# Variants of a helical minibinder against a Microbispora monooxygenase

The starting design was a 75-residue minibinder that laid two helices against a mostly helical patch of an antibiotic biosynthesis monooxygenase from Microbispora. All structures and binding changes described here were computed, and none was measured.

Target sequence: MLAVIRYSVPGARTEEFATQARAILDLLAAQPGYLRGRLGRAVDEPALWALVSEWEGAGHYRRALSAARMEMYPLMTLMINEPGAFEEVYTPPGAGVNAGTTGSGTTGRGTTGKA

Starting design: HMSGRERRERRERLERELAAFLRFFRWFEREMAELRKENEGASEERREADARRFREEYAQMQAILERMKRELAGV

The predicted pose of the binder on its target:
């Protein structure tokens, strides 16, 4: 499942936000069922940020929110778009899905130009 | 020693923090209500663990809310 939390961050609070958002993501990354996560900033809208995470299920995500609640509440005034839990409806085949393929001693070791 | 301006600024900050905490608490309660629905088919051990965690979290958040109310009343 996919989780997206969006924030509208005043320029004066950018460093405070980024520090706290990184702490939140690090805490989420330590929780059961975490798969991947990213903190991003909109390329064309400097105040818009997104905390994106992927989970084995919505229950895992929600238990992780429970664990991170005290780190998350200081940013609540900046949070936009409350609903952020999405089930995956479609994932294209072959798009980096080969676990351990990217950037490691992968199945491509010793084979010809698998690009 | 706090000036009248400093007291007003502190009160306004505390009011904003209280409002933000209440919005967060309401959002958190909704997410936990959804977790409870998801757990209807889960093992008794899972349901009990999540219920115990929620009770502890709710008590902690209520204590924070009461502390914020006391601080605001003192300004």
């Amino acid at each position: 499942m996919l989780a997206v939390i969006r924030y509208s961050v005043p320029g004066a609070r950018t460093e405070e936000f980024a520090t706290q958002a990184r702490a939140i993501l690090d805490l989420l990354a330590a929780q059961p069922g975490y798969l991947r996560g990213r903190l991003g900033r909109a390329v064309d809208e400097p105040a818009l940020w997104a905390l994106v995470s992927e989970w084995e299920g919505a229950g895992h995500y929600r238990r992780a929110l429970s664990a991170a609640r005290m780190e998350m509440y200081p940013l609540m005034t900046l949070m936009i778009n409350e609903p952020g839990a999405f089930e995956e409806v479609y994932t294209p085949p072959g798009a980096g899905v080969n676990a351990g393929t990217t950037g490691s001693g992968t199945t491509g070791r010793g084979t010809t130009g698998k690009a | 020693h706090m000036s009248g301006r400093e007291r007003r600024e502190r009160r306004e900050r505390l009011e904003r923090e209280l409002a933000a905490f209440l919005r967060f608490f309401r959002w958190f309660e909704r997410e936990m209500a959804e977790l409870r629905k998801e757990n209807e088919g889960a093992s008794e051990e899972r349901r009990e663990a999540d219920a115990r965690r929620f009770r502890e979290e709710y008590a902690q958040m209520q204590a924070i809310l009461e502390r914020m109310k006391r601080e605001l009343a003192g300004v």

On the binder's first helix, Phe21, Phe24 and Trp27 covered a hydrophobic surface formed by target Leu65, Met72, Tyr73, Met76 and Met79. Farther along, binder Leu35 lay against target Gly59, Arg62 and Arg63, while binder Glu31 and Glu38 paired with Arg62. From the second helix, Asp50 and Glu57 formed salt bridges to target Arg63 and Arg69, respectively. Each design was compared with the reference, the best design up to that point.

## Leucine 35 to lysine

Per the model, leucine 35 to lysine probably impaired recognition severely. The binder could no longer be placed reliably on the target. Leucine had rested against target Gly59, Arg62 and Arg63, so lysine plausibly put a repelling positive charge beside the arginines while giving up nonpolar packing.

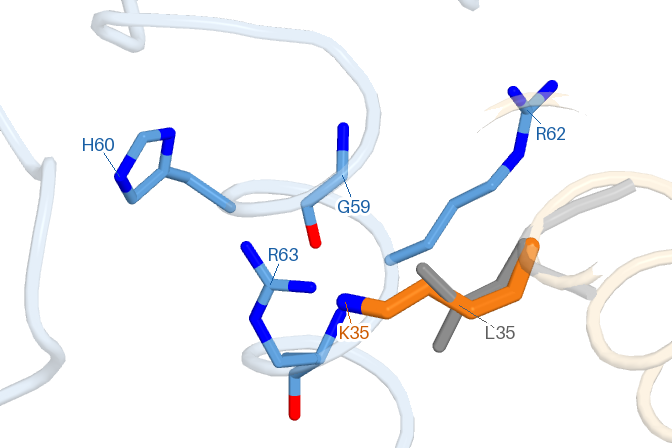
Leucine 35 (gray) to lysine (orange), laid onto the earlier pose, with target Gly59, His60, Arg62 and Arg63 (blue). In every panel, a dashed line is a polar contact in that particular model; the text goes by what most predictions agree on, which may be fewer bonds.

## Tryptophan 27 to valine

Tryptophan 27 to valine was expected to leave the complex about as strong as before. The indole had reached target Leu65, Met72 and Met79, whereas the short valine made no lasting contact. The large ring apparently added little net benefit. The starting design remained the reference.

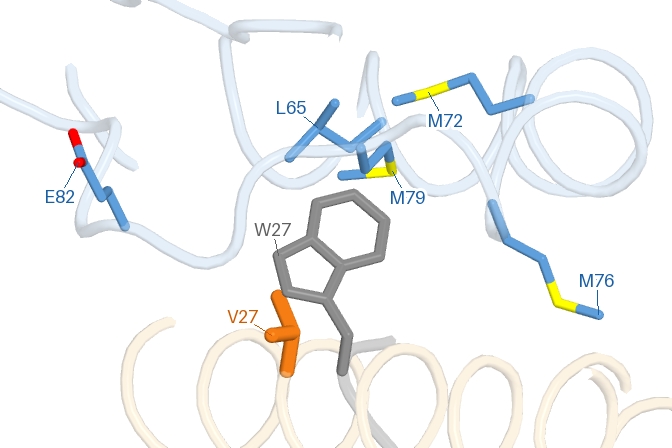
Tryptophan 27 to valine, with target Leu65, Met72 and Met79.

## Methionine 61 to phenylalanine

With methionine 61 to phenylalanine included, the binder was predicted to outbind the reference. Methionine had not consistently reached the target, but phenylalanine settled against target Arg69, and binder Phe28 gained contact with target Leu65. An aromatic face suits the flat, charged end of arginine, which may explain the gain. The mutation was carried forward.

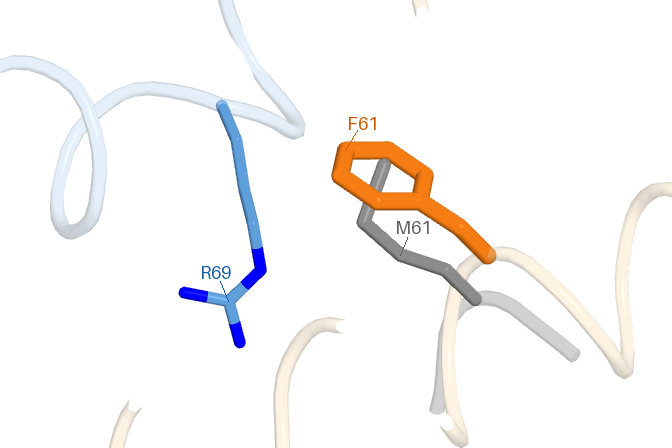
Methionine 61 to phenylalanine, with target Arg69.

## Glutamate 17 to methionine

Following glutamate 17 to methionine, the binder was predicted to bind about as tightly as the reference. Glutamate had only grazed target Met76, and methionine merely brushed Met76 and Thr77, suggesting a peripheral position. A hydrogen bond from binder Arg67 to target Tyr73 disappeared without evident cost. The mutation was not kept.

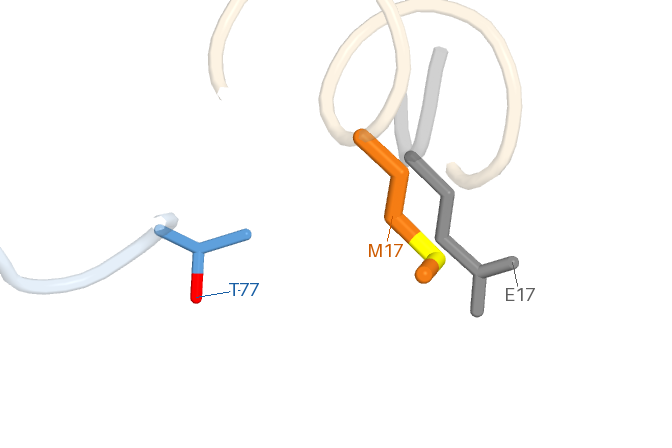
Glutamate 17 to methionine, with target Thr77.

## Alanine 20 to threonine, glutamate 34 to aspartate, leucine 35 to lysine

Alanine 20 to threonine, glutamate 34 to aspartate and leucine 35 to lysine together seemed highly unfavorable to modelled binding. The original residues had touched target Thr77, Arg62 and the patch around Gly59, respectively, but no dependable arrangement emerged for the variant. Lysine 35 had been damaging alone and was the likeliest cause.

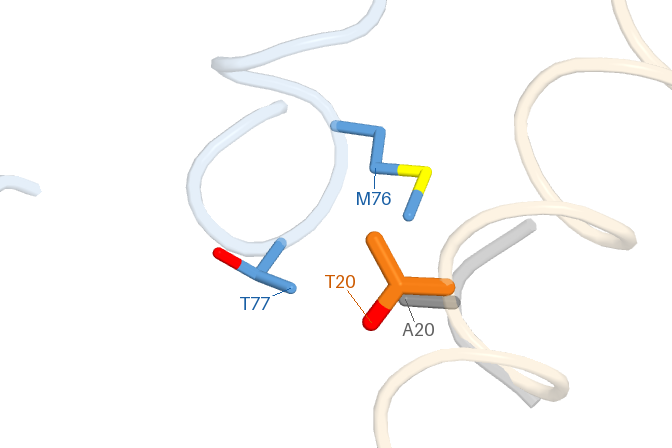
Alanine 20 to threonine, laid onto the earlier pose, with target Met76 and Thr77.

## Alanine 20 to glycine

According to the model, alanine 20 to glycine probably left recognition intact. Alanine's methyl group had leaned on target Thr77, while glycine only skimmed Met76 and Thr77. That small contact appeared dispensable, and the reference stayed unchanged.

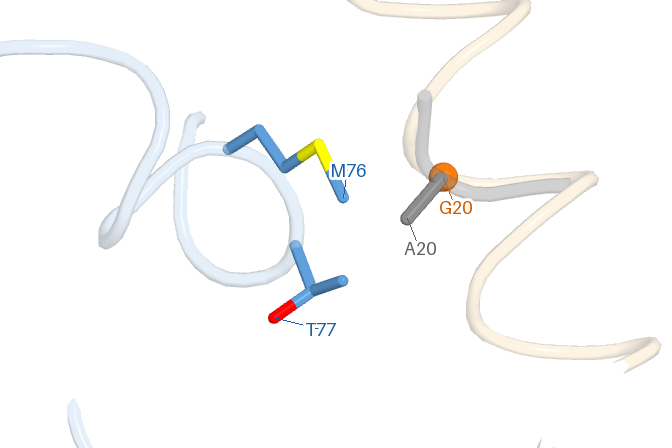
Alanine 20 to glycine, with target Met76 and Thr77.

## Phenylalanine 21 to methionine, leucine 35 to glutamate, glutamate 57 to leucine

Phenylalanine 21 to methionine, leucine 35 to glutamate and glutamate 57 to leucine were expected to weaken the complex greatly. No trustworthy bound structure resulted. The mutations removed a ring from target Tyr73 and Met76, a nonpolar group from beside Gly59, and a polar partner from Ser66 and Arg69. Any of these losses could have contributed, and a negative charge at position 35 did not make up for them.

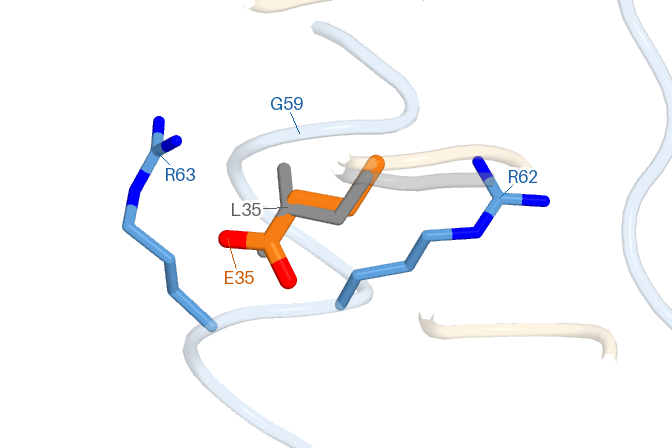
Leucine 35 to glutamate, with target Gly59, Arg62 and Arg63.

## Arginine 46 to tyrosine

With arginine 46 to tyrosine in place, the binder was computed to outbind the reference. Binder Arg46 had pressed against target Arg63, bringing like charges together, whereas tyrosine hydrogen-bonded to it. Relief of that repulsion may have outweighed the packing lost elsewhere, including that of binder Asp50 against the same arginine. Tyr46 joined Phe61 in the reference.

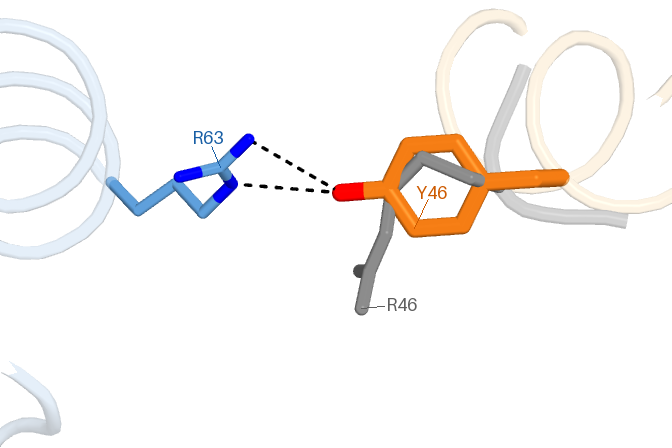
Arginine 46 to tyrosine, the old binder laid onto the new pose, with target Arg63.

## Tryptophan 27 to glutamine, glutamate 29 to leucine, glutamate 34 to alanine

Following tryptophan 27 to glutamine, glutamate 29 to leucine and glutamate 34 to alanine, predicted binding was far weaker. Glutamine kept none of tryptophan's contacts with target Leu65, Met72, Glu82 and Pro83. Binder Ala34 still touched target Arg62, and position 29 stayed off the interface. Since valine had earlier been tolerated at position 27, losing the ring was an incomplete explanation.

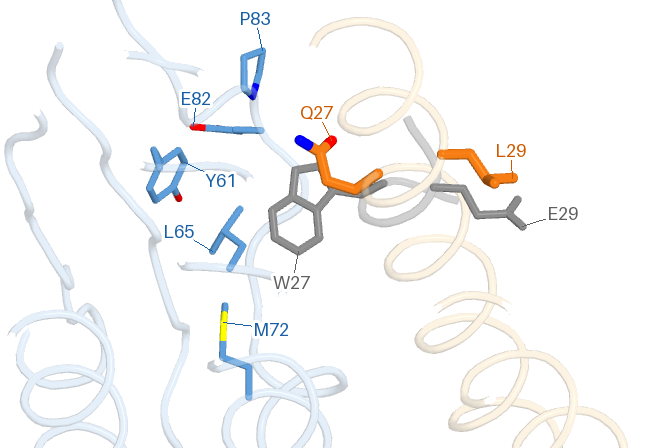
Tryptophan 27 to glutamine and glutamate 29 to leucine, with target Leu65, Met72, Glu82 and Pro83.

## Tryptophan 27 to glutamine, glutamate 34 to alanine, arginine 36 to leucine

Placed in the reference, tryptophan 27 to glutamine, glutamate 34 to alanine and arginine 36 to leucine appeared strongly unfavorable to computed binding. Glutamine scarcely reached target Met79, alanine only grazed target Arg62, and position 36 made no regular contact before or after. The mutations shared with the preceding design, at positions 27 and 34, were the likely cause, although their effects could not be separated.

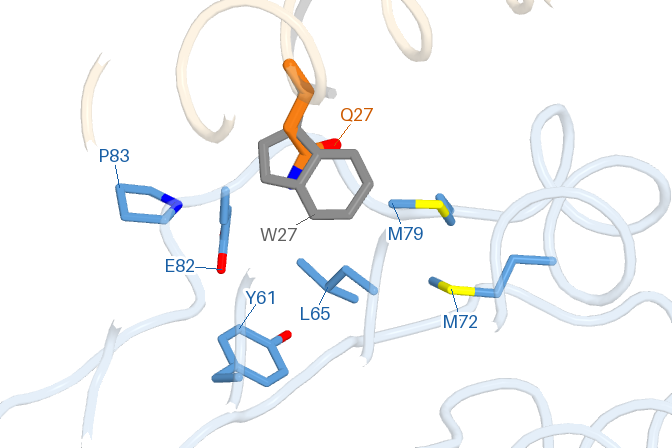
Tryptophan 27 to glutamine, with target Leu65, Met72, Met79 and Glu82.

## Arginine 23 to isoleucine, phenylalanine 24 to tyrosine, glutamate 57 to tryptophan

Per the model, arginine 23 to isoleucine, phenylalanine 24 to tyrosine and glutamate 57 to tryptophan probably left recognition much as it was. Tyrosine kept most of phenylalanine's packing and hydrogen-bonded to the backbone of target Arg69. Tryptophan lay against Arg69 but gave up glutamate's salt bridge to it and hydrogen bond to target Ser66. Position 23 remained disengaged. Gains and losses may have cancelled, and no mutation was retained.

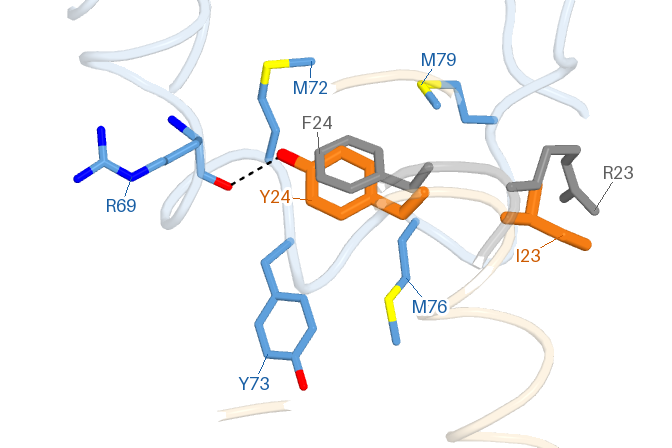
Phenylalanine 24 to tyrosine and arginine 23 to isoleucine, with target Arg69, Tyr73, Met76 and Met79.

## Isoleucine 64 to tyrosine

Isoleucine 64 to tyrosine was expected to weaken the complex sharply. Isoleucine had fitted against target Tyr73, but the new ring met target Met76 instead, and binder Gln60 and Phe61 both lost hold of target Arg69. The longer side chain may have unseated this part of the second helix.

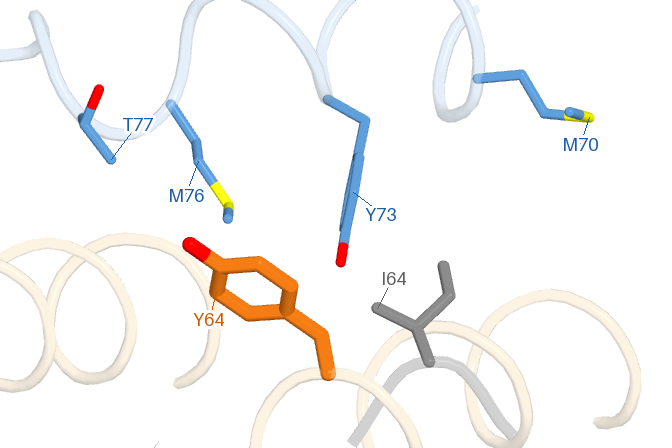
Isoleucine 64 to tyrosine, with target Met70, Tyr73, Met76 and Thr77.

## Glutamate 34 to glycine

Carrying glutamate 34 to glycine, the binder was predicted to underperform the reference. Position 34 lost its contact with target Arg62, and salt bridges from binder Glu31 to Arg62 and from binder Arg30 to target Glu82 disappeared. Binder Trp27 gained contacts, but these perhaps could not offset the looser grip on Arg62. The reference stood.

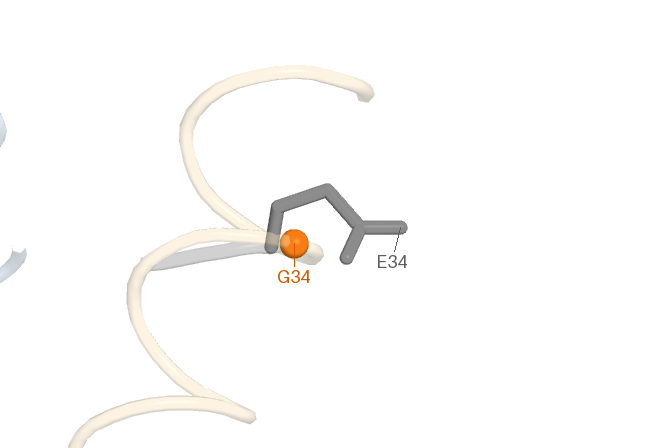
Glutamate 34 to glycine, the old binder laid onto the new pose, with no target residue close enough to draw.

## Tryptophan 27 to histidine, glutamate 34 to glycine, tyrosine 46 to arginine

Following tryptophan 27 to histidine, glutamate 34 to glycine and tyrosine 46 to arginine, the binder was predicted to bind more tightly. Histidine traded tryptophan's broad footprint for contact with target Met79, and binder Phe28 now reached target Met72. Glycine hardly touched target Arg62, but binder Glu31 held its salt bridge there and added a backbone hydrogen bond. The restored arginine again faced the like charge of target Arg63.

Gly34 and Arg46 had each been the poorer option in isolation, so the mutations probably acted jointly, perhaps with the smaller ring letting the helix settle differently. All three were carried forward.

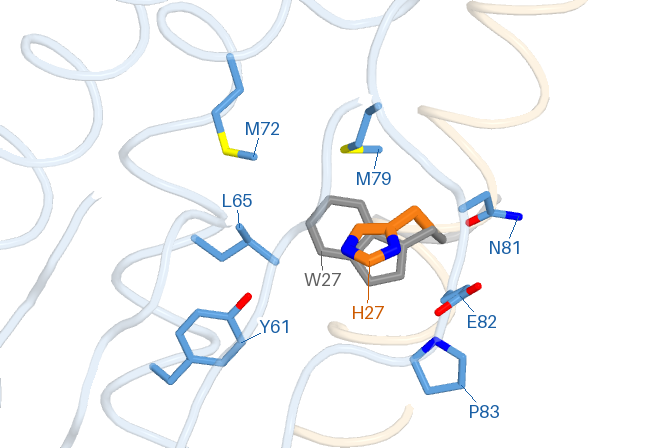
Tryptophan 27 to histidine, with target Leu65, Met72, Met79 and Glu82.

## Histidine 27 to glutamate, glycine 34 to lysine, isoleucine 64 to phenylalanine

Histidine 27 to glutamate, glycine 34 to lysine and isoleucine 64 to phenylalanine seemed very unfavorable to predicted binding. The binder's placement became too uncertain to assign contacts. Glutamate near target Glu82 and lysine near target Arg62 could each have met repulsion, while phenylalanine may have crowded isoleucine's site against target Met70 and Tyr73.

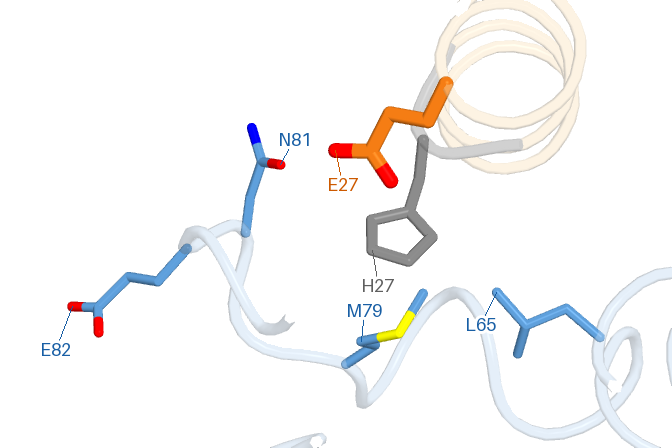
Histidine 27 to glutamate, with target Leu65, Met79, Asn81 and Glu82.

## Phenylalanine 21 to tryptophan

In the model, phenylalanine 21 to tryptophan probably impaired recognition greatly. Both rings lay against target Tyr73 and Met76, although the distant backbone hydrogen bond between binder Glu31 and target Arg62 was lost. The contacts did not explain so large an effect.

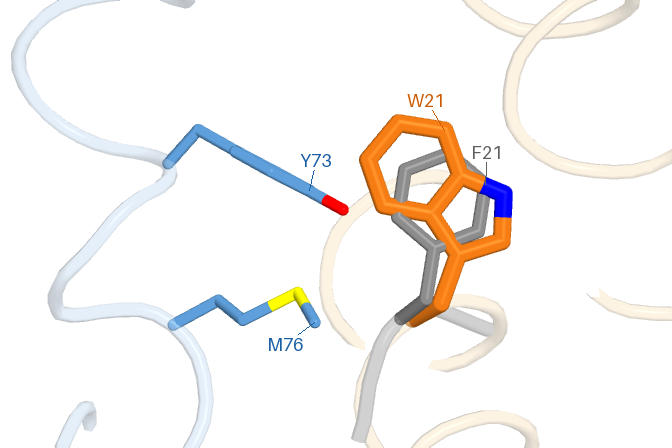
Phenylalanine 21 to tryptophan, with target Tyr73 and Met76.

## The resulting design and the target's preferences

The best design combined tryptophan 27 to histidine, glutamate 34 to glycine and methionine 61 to phenylalanine, with position 46 back at its original arginine. It was predicted to bind far better than the start, through a confidently modelled interface.

Final design: HMSGRERRERRERLERELAAFLRFFRHFEREMAGLRKENEGASEERREADARRFREEYAQFQAILERMKRELAGV

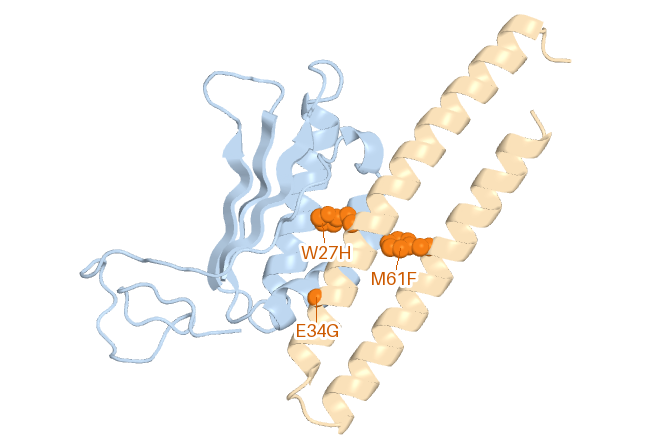
The final complex, with the target pale blue, the binder pale orange and side chains differing from the start as orange spheres.

The predictions favored a hydrophobic center with acidic partners for the target's arginines. Binder Phe21, Phe24, Phe28 and Ile64 covered the methionine-rich surface around target Tyr73, and Leu35 supplied nonpolar packing beside target Gly59. Binder Glu31 and Glu38 paired with target Arg62, Asp50 paired with target Arg63, and Phe61 offered an aromatic ring to target Arg69.

Other preferences depended on context. Binder His27 and Gly34 were favored together with Arg46, although tyrosine at 46 had helped as a single mutation. The mutations tried alone at positions 17 and 20 mattered little. The predictions argued against charge at binder position 35, most clearly lysine, against tryptophan at 21 and tyrosine at 64, and against combining glutamine at 27 with alanine at 34.